# Nanobody design against YcgL domain-containing protein GP2143_07219

The target was the YcgL domain-containing protein GP2143_07219 from Gammaproteobacteria.

Target sequence: MKRICTIYRSPKREGMYLYVDKAEDLSRVPAPLLQTFGKPEHAMVLVLSPDRELARVDVIRVLAEVEEKGFFLQMPPRQDGYNRDLHEKNSKISLR

Starting nanobody, numbered sequentially along the chain: QVQLQESGGGLVQPGGSLRLSCAASGTAFRLNSMGWYRQAPGKERELVASISSTGYAFYAESVEGRFTISRDNVKNTLYLQMNSLKPEDTAMYYCRDYVEKSWGQGTQVTVSS

The predicted pose of the binder on its target:
């Protein structure tokens, strides 16, 4: 199974991303979530599938939540040595 | 350190059934999506089924309707029930933890007439 997802960046919270189905877009995203997230800034479009693993996120969880709820919210990494390592991996993936 | 140990493979006739198990340790199993992959001789490893921490499952088209992935978050064990087995299901089957990015050693499934 493959799903085309749009990924938005939060203008209010650095490191926060919102994944949605490209066709449905924001239609199933709760309004209170968007108030916290801010005006979604388009970051990228990805084709996701259960065999296309991501470095910082559990792709199966992303696909399951997008299917069930219409969105997946990726929270910012923690600010410590562990967070720095995760941030570097995400940056390398983003540059691809 | 994460350890994944598969078991339950064996030799079966076409149309038969097997149940694979993968015991996990050293990981937050209940929080992690898990999966089964397989690799036949001379072929690339391919996804068979995946399951989220809440039990939402994805299947390869070639096994949908015949295989069932499940998990027991108390026993930290992943399962694959394989029914209506065919010779093309012959492969080494591997357990995958999607968060830890780890693999088990594999268990052999052989389906022959």

All structures and outcomes below are predictions from a structural model and have not been measured.

## Trial 1: F58L

The binder's Phe58, in CDR2, lay against the target's Met1, Pro50, Ile60, Leu63 and Ala64. With F58L, predicted binding dropped, and the starting design remained the parent sequence.

Leucine kept Ile60, Leu63 and Ala64 but missed Met1 and Pro50. The binder shifted, gaining contacts elsewhere but losing Ser33's hold on the target's Asp58 and Ile60. Leucine was probably too small to span this hydrophobic patch.

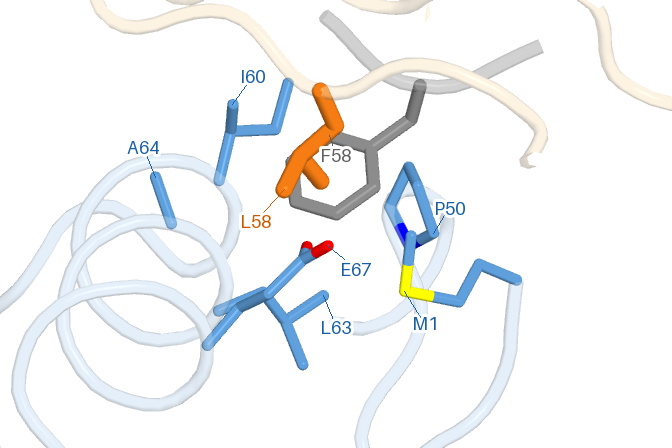
F58L near target Met1, Pro50, Ile60, Leu63, Ala64 and Glu67, with the old side chain gray, the new one orange and target residues blue. Only one of the repeated predictions is pictured each time, with dashes for its possible hydrogen bonds; the text counts only contacts that most of the models share.

## Trial 2: T54D

Thr54 in CDR2 only grazed the target's Glu68. As a result of T54D, computed affinity decreased, and the replacement was dropped.

The aspartate made no lasting contact. Repulsion between its negative charge and nearby Glu68 may account for the decline.

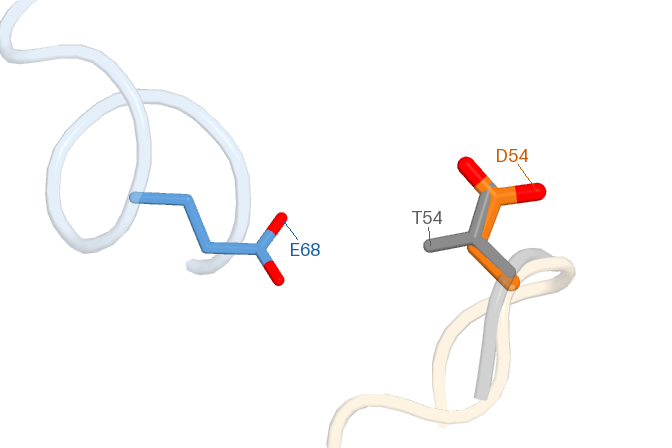
T54D beside target Glu68.

## Trial 3: R30S and Y56R

Arg30 in CDR1 had no stable contact with the target, while Tyr56 in CDR2 rested on its Ala64, Glu67 and Glu68. With R30S and Y56R, the modelled association improved, and both entered the parent sequence.

Ser30 also stayed clear of the target. Arg56 kept the Ala64 contact and formed a salt bridge with Glu67. A positive charge plausibly suited this acidic stretch of helix, although the effects of the two replacements could not be separated.

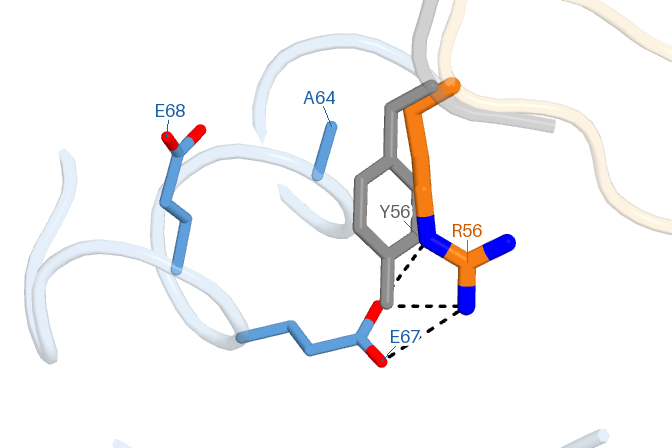
Y56R with target Ala64, Glu67 and Glu68.

## Trial 4: S52V

The S52V replacement changed a CDR2 serine that lightly brushed the target's Ile60 and Ala64. The predicted outcome was a decline in binding, so Ser52 stayed.

Valine packed against Ile60, and the binder gained polar contacts through Tyr37 and Arg56. However, Arg56 left the target's Ala64, and Phe58 left Pro50 and Leu63. The branched side chain may have pushed its CDR2 neighbours out of position.

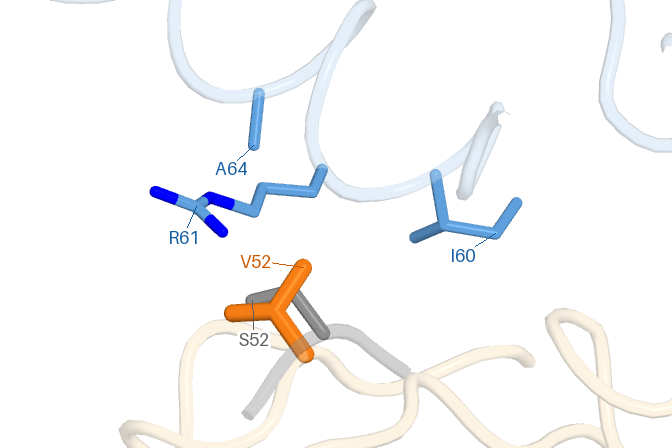
S52V with target Ile60, Arg61 and Ala64.

## Trial 5: K101H

Lys101 in CDR3 formed a salt bridge with the target's Glu53 and a hydrogen bond to the backbone of Leu54. When K101H was tried, binding fell sharply in the model, and the parent sequence was kept.

Histidine touched and hydrogen-bonded to Glu53, but the salt bridge and the Leu54 bond were gone. Shorter and mostly uncharged, it probably could not stand in for lysine's flexible, positive tip.

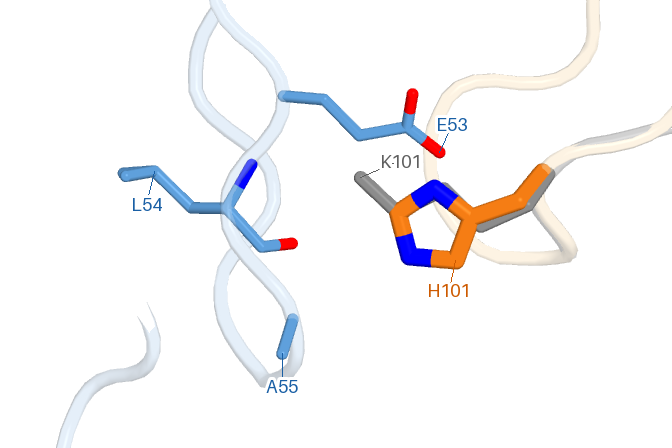
K101H with target Glu53, Leu54 and Ala55, the old binder overlaid on the new pose.

## Trial 6: F58Y and R96Q

The binder's Phe58 covered the target's hydrophobic patch around Ile60, and Arg96 in CDR3 made a salt bridge with target Glu53. After F58Y and R96Q, expected affinity decreased greatly, and neither was retained.

The model could not place this variant reliably. Adding a hydroxyl to a nonpolar contact or removing the charge opposite Glu53 could each have been responsible.

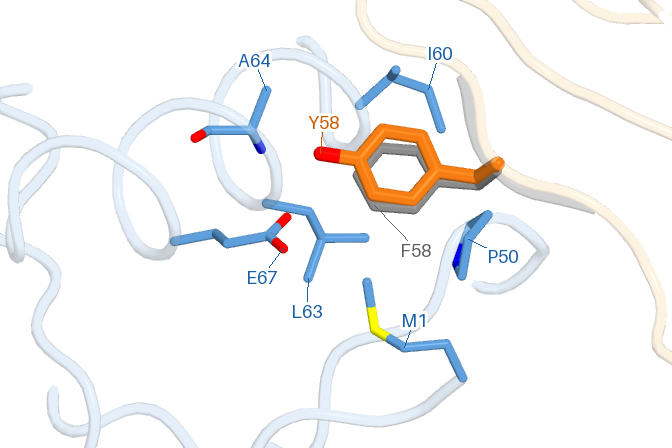
F58Y overlaid on the earlier pose, with target Met1, Pro50, Ile60, Leu63, Ala64 and Glu67.

## Trial 7: S50T

Ser50 in CDR2 sat against the target's Ile60. With S50T, the predicted association deteriorated markedly, and the serine was kept.

Threonine touched both Pro50 and Ile60 of the target, but the binder's Phe58 lost Pro50, Ile60 and Leu63 and met Glu67 instead. The extra methyl group apparently crowded the ring off its patch, a cost that a new bond from binder Tyr37 to target Asp51 did not offset.

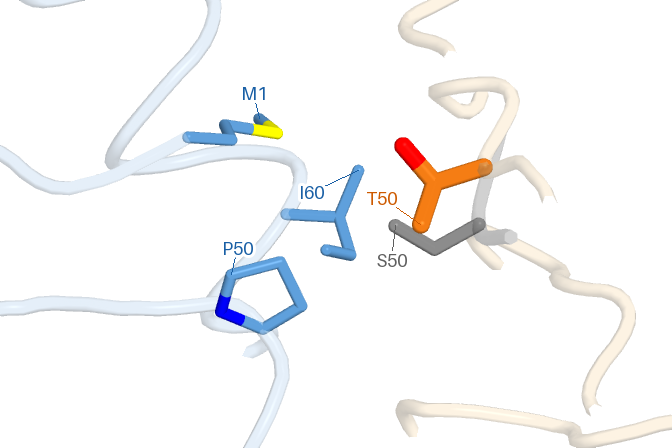
S50T with target Met1, Pro50 and Ile60.

## Trial 8: N32D

The N32D replacement altered a CDR1 asparagine that made only glancing contact with the target's Asp58. The computed outcome was a steep decline in binding, leaving the parent sequence unchanged.

No dependable bound structure emerged. A carboxylate beside Asp58 could be repelled, or the loop may have needed asparagine to hold its shape.

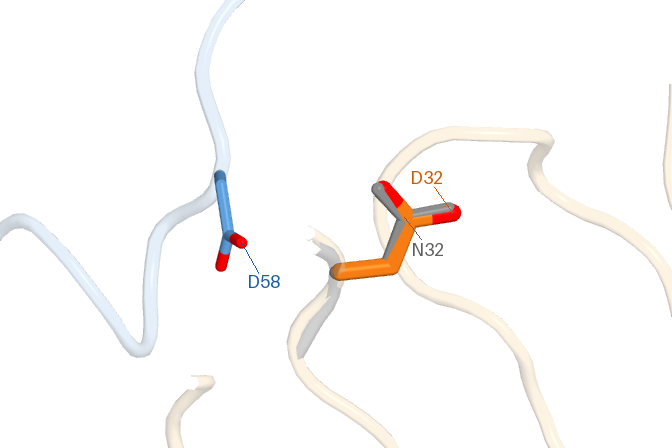
N32D overlaid on the earlier pose, beside target Asp58.

## Trial 9: S33M

Ser33 in CDR1 hydrogen-bonded to the target's Asp58 through both backbone and side chain, and touched Ile60. When S33M was tried, modelled binding dropped heavily, and it was set aside.

The variant's position on the target was uncertain. Methionine lacks the hydroxyl that bonded to Asp58 and was probably too long for such a close approach.

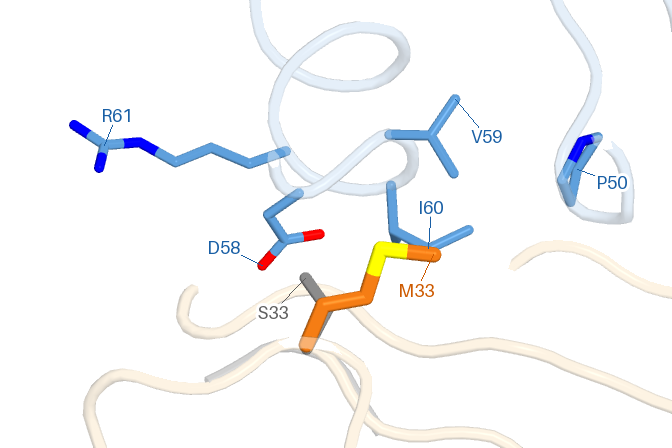
S33M overlaid on the earlier pose, with target Pro50, Asp58, Val59, Ile60 and Arg61.

## Trial 10: Y98W and V99D

In CDR3, Tyr98 hydrogen-bonded to the backbone of the target's Pro50 and lay against Glu53, Val59 and Ile60, while Val99 rested on target Asp58. As a result of Y98W and V99D, predicted affinity decreased sharply, and both were discarded.

The model found no convincing complex. Tryptophan is bulkier and lacks tyrosine's hydroxyl, and Asp99 would face a like charge, so either may have contributed.

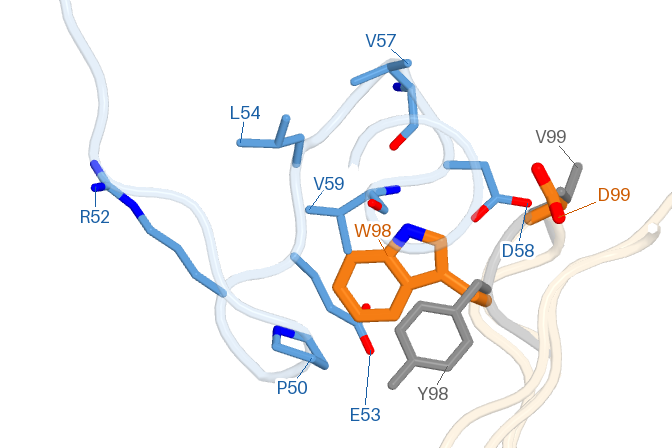
Y98W and V99D overlaid on the earlier pose, with target Pro50, Arg52, Glu53, Leu54, Val57, Asp58 and Val59.

## Trial 11: N32P

The binder's Asn32 lay at the margin of the target's Asp58. With N32P, the computed association deteriorated severely, so the asparagine stayed.

Again, no trustworthy pose was obtained. Since both aspartate and proline fared badly, Asn32 may have supported the loop that presents Ser33. Its faint target contact did not explain this sensitivity.

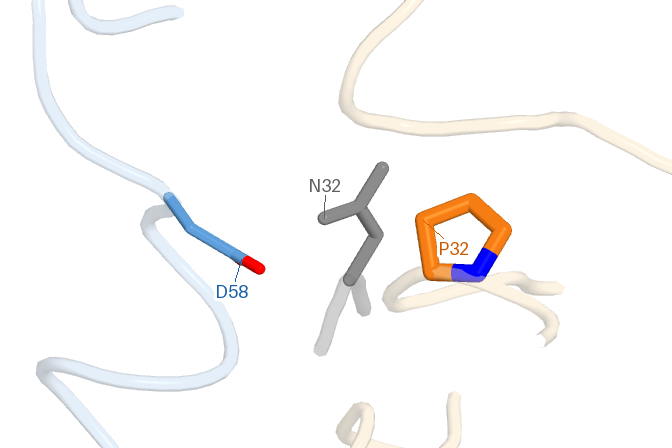
N32P beside target Asp58.

## Trial 12: Y98R

The Y98R replacement exchanged the CDR3 tyrosine that bonded to the target's Pro50 backbone and touched Glu53, Val59 and Ile60. The predicted outcome was an improvement in binding, and Arg98 joined the parent sequence.

Arginine gave up Val59 but kept the other contacts, adding a hydrogen bond to the Arg52 backbone and a salt bridge with Glu53. Its long stem could still pack, while its charged tip likely suited the loop's carbonyl and carboxylate oxygens.

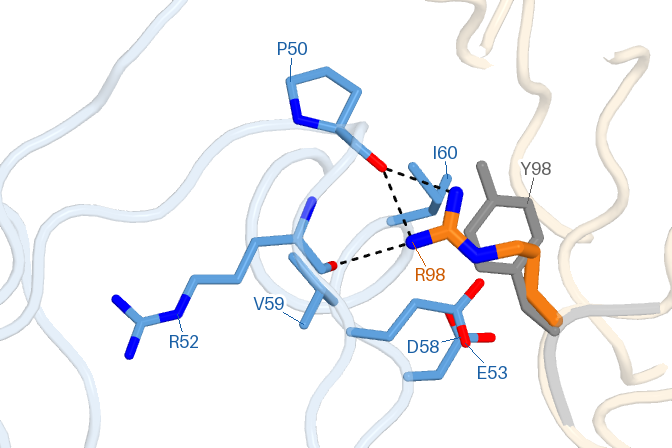
Y98R with target Pro50, Arg52, Glu53, Asp58, Val59 and Ile60, the old binder overlaid on the new pose.

## Trial 13: S33Y and S50G

The binder's Ser33 bonded to the target's Asp58, and both it and Ser50 touched Ile60. When S33Y and S50G were tried together, binding fell steeply in the model, and neither was carried forward.

The variant had no well-defined placement. Tyrosine may have been too large at position 33, as suspected for methionine, but the loss of the Ser50 side chain could also have mattered.

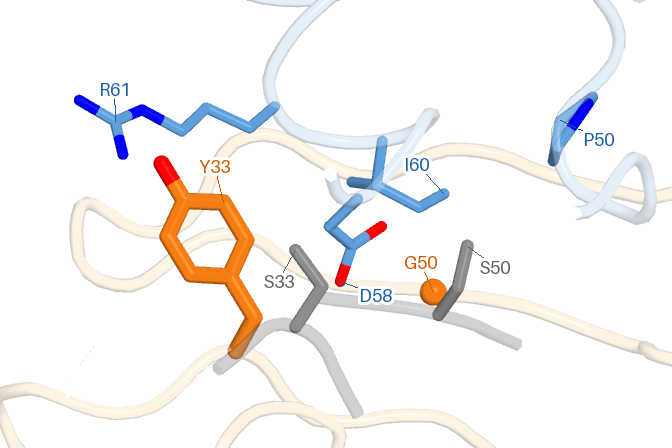
S33Y and S50G with target Pro50, Asp58, Ile60 and Arg61.

## Trial 14: R98S

Arg98 in CDR3 engaged the target's Pro50, Arg52, Glu53 and Ile60. As a result of R98S, expected affinity decreased, and the arginine was retained.

Serine only skimmed the target's Asp58 and Ile60, and a hydrogen bond from the binder's framework Tyr37 to Glu53 also disappeared. Serine was presumably too short to reach the loop that tyrosine and arginine had both bonded to.

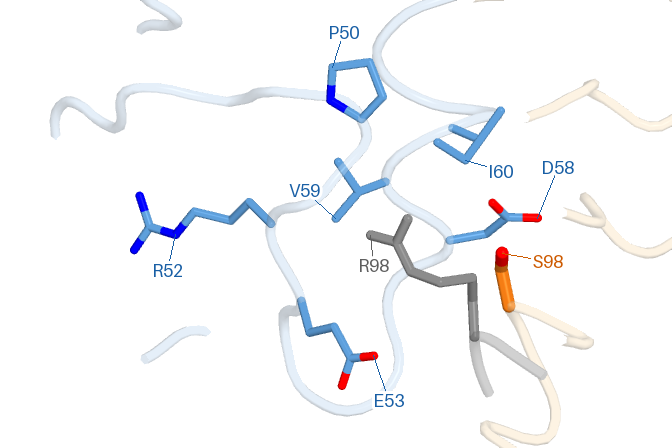
R98S with target Pro50, Arg52, Glu53, Asp58, Val59 and Ile60.

## Trial 15: K101W

The binder's Lys101 paired with the target's Glu53 and bonded to the Leu54 backbone. With K101W, the modelled association deteriorated greatly, and the parent sequence stood.

The complex could not be predicted with confidence. Like histidine, tryptophan put a ring in place of a slender, charged side chain, suggesting that this site depended on lysine's charge and reach.

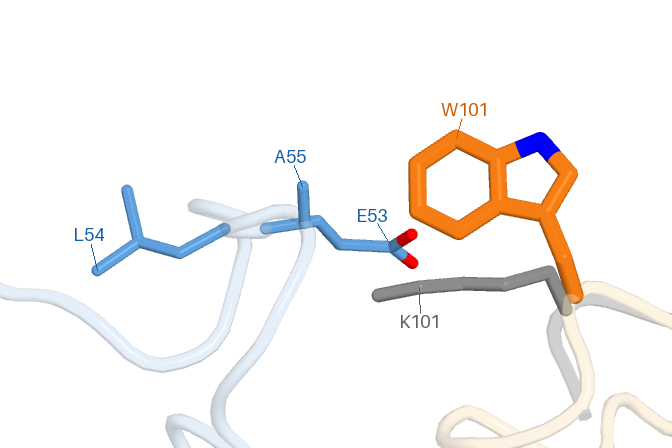
K101W overlaid on the earlier pose, with target Glu53, Leu54 and Ala55.

## Trial 16: S50Y and R56Y

S50Y and R56Y changed two CDR2 residues: Ser50 touched the target's Ile60, and Arg56 touched Ala64 and formed a salt bridge with Glu67. The predicted outcome was a large decline in binding, and both were dropped.

No reliable pose was found. Tyr56 would forfeit the salt bridge, but the starting design had accommodated it. Crowding at position 50, where even threonine fared badly, was the likelier cause, though it was not isolated.

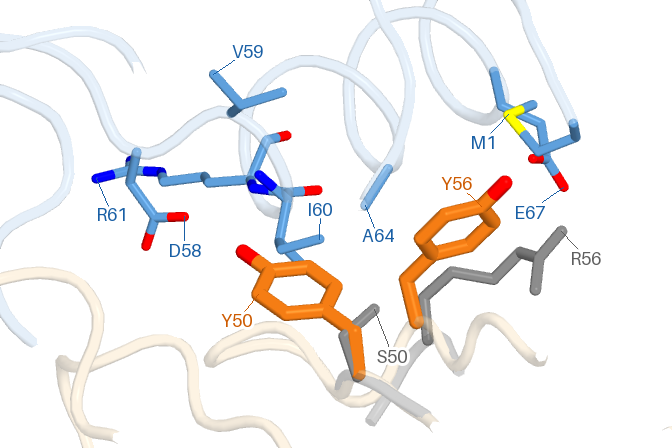
S50Y and R56Y overlaid on the earlier pose, with target Met1, Asp58, Val59, Ile60, Arg61, Ala64 and Glu67.

## Trial 17: V99N

Val99 in CDR3 leaned on the target's Asp58. When V99N was tried, computed binding dropped sharply, so the valine was kept.

Asparagine hardly touched Asp58. The binder's Arg98 gained a salt bridge to that residue, but Ser33 lost its hydrogen bonds to it, and Tyr37 lost its bond to target Glu53. Valine may have held Asp58 in place for Ser33 in a way that a polar side chain could not.

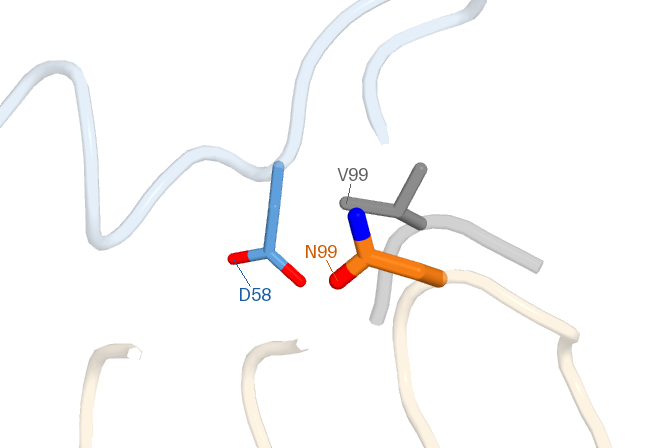
V99N beside target Asp58.

## Trial 18: L31E

Leu31 in CDR1 had no persistent contact with the target. As a result of L31E, predicted affinity increased, and Glu31 entered the parent sequence.

The glutamate made no stable contact either, so the contacts did not explain the gain. Longer-range electrostatics or an effect on the loop's shape remained possibilities.

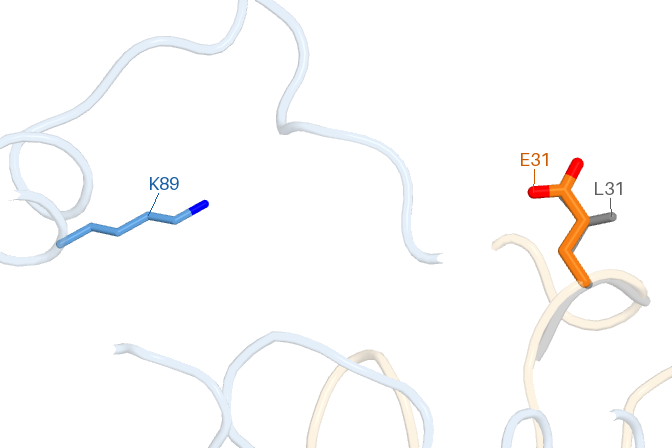
L31E with target Lys89.

## The final design and what the target favors

The best design carried R30S, L31E, Y56R and Y98R. It was predicted to bind far better than the starting nanobody, with a confidently modelled interface.

Final sequence: QVQLQESGGGLVQPGGSLRLSCAASGTAFSENSMGWYRQAPGKERELVASISSTGRAFYAESVEGRFTISRDNVKNTLYLQMNSLKPEDTAMYYCRDRVEKSWGQGTQVTVSS

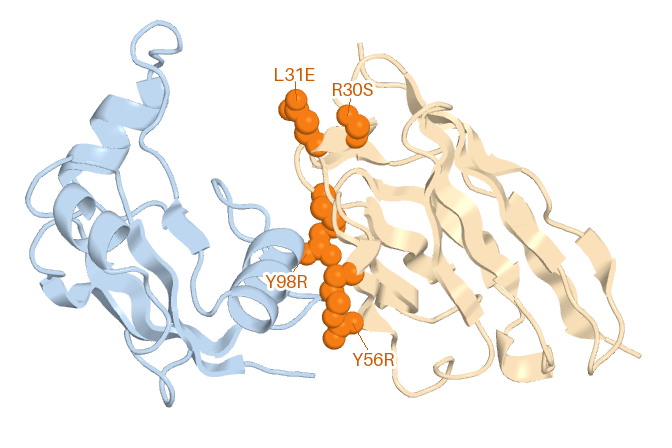
The final complex, with the target pale blue, the binder pale orange and side chains that differ from the start as orange spheres.

The predictions favored long, positive side chains opposite the target's glutamates. The binder's Arg96, Arg98 and Lys101 converged on Glu53, with Arg98 and Lys101 also bonding to the surrounding backbone. Arg56 paired with target Glu67, although it was never tested alone. In the framework, Tyr37 bonded to target Glu53, and Leu47 rested on Pro50 and Asp51.

On the hydrophobic patch of target Met1, Pro50, Ile60 and Leu63, the model preferred phenylalanine at binder position 58, with small serines nearby at 50 and 52. Around the target's Asp58, it favored the binder's Ser33 as a compact hydrogen-bond donor, Val99 for packing and Asn32 left intact. Glu31 was also preferred, for no evident structural reason.

The predictions argued against extra bulk at binder positions 33, 50 and 52, shorter side chains at 58 and 98, rings at 101 and polar residues at 99. They also disfavored proline at 32 and new negative charges near the target's Asp58 or Glu68. Added contacts tended not to help when they came at the expense of the binder's Phe58 packing or Ser33 hydrogen bonds.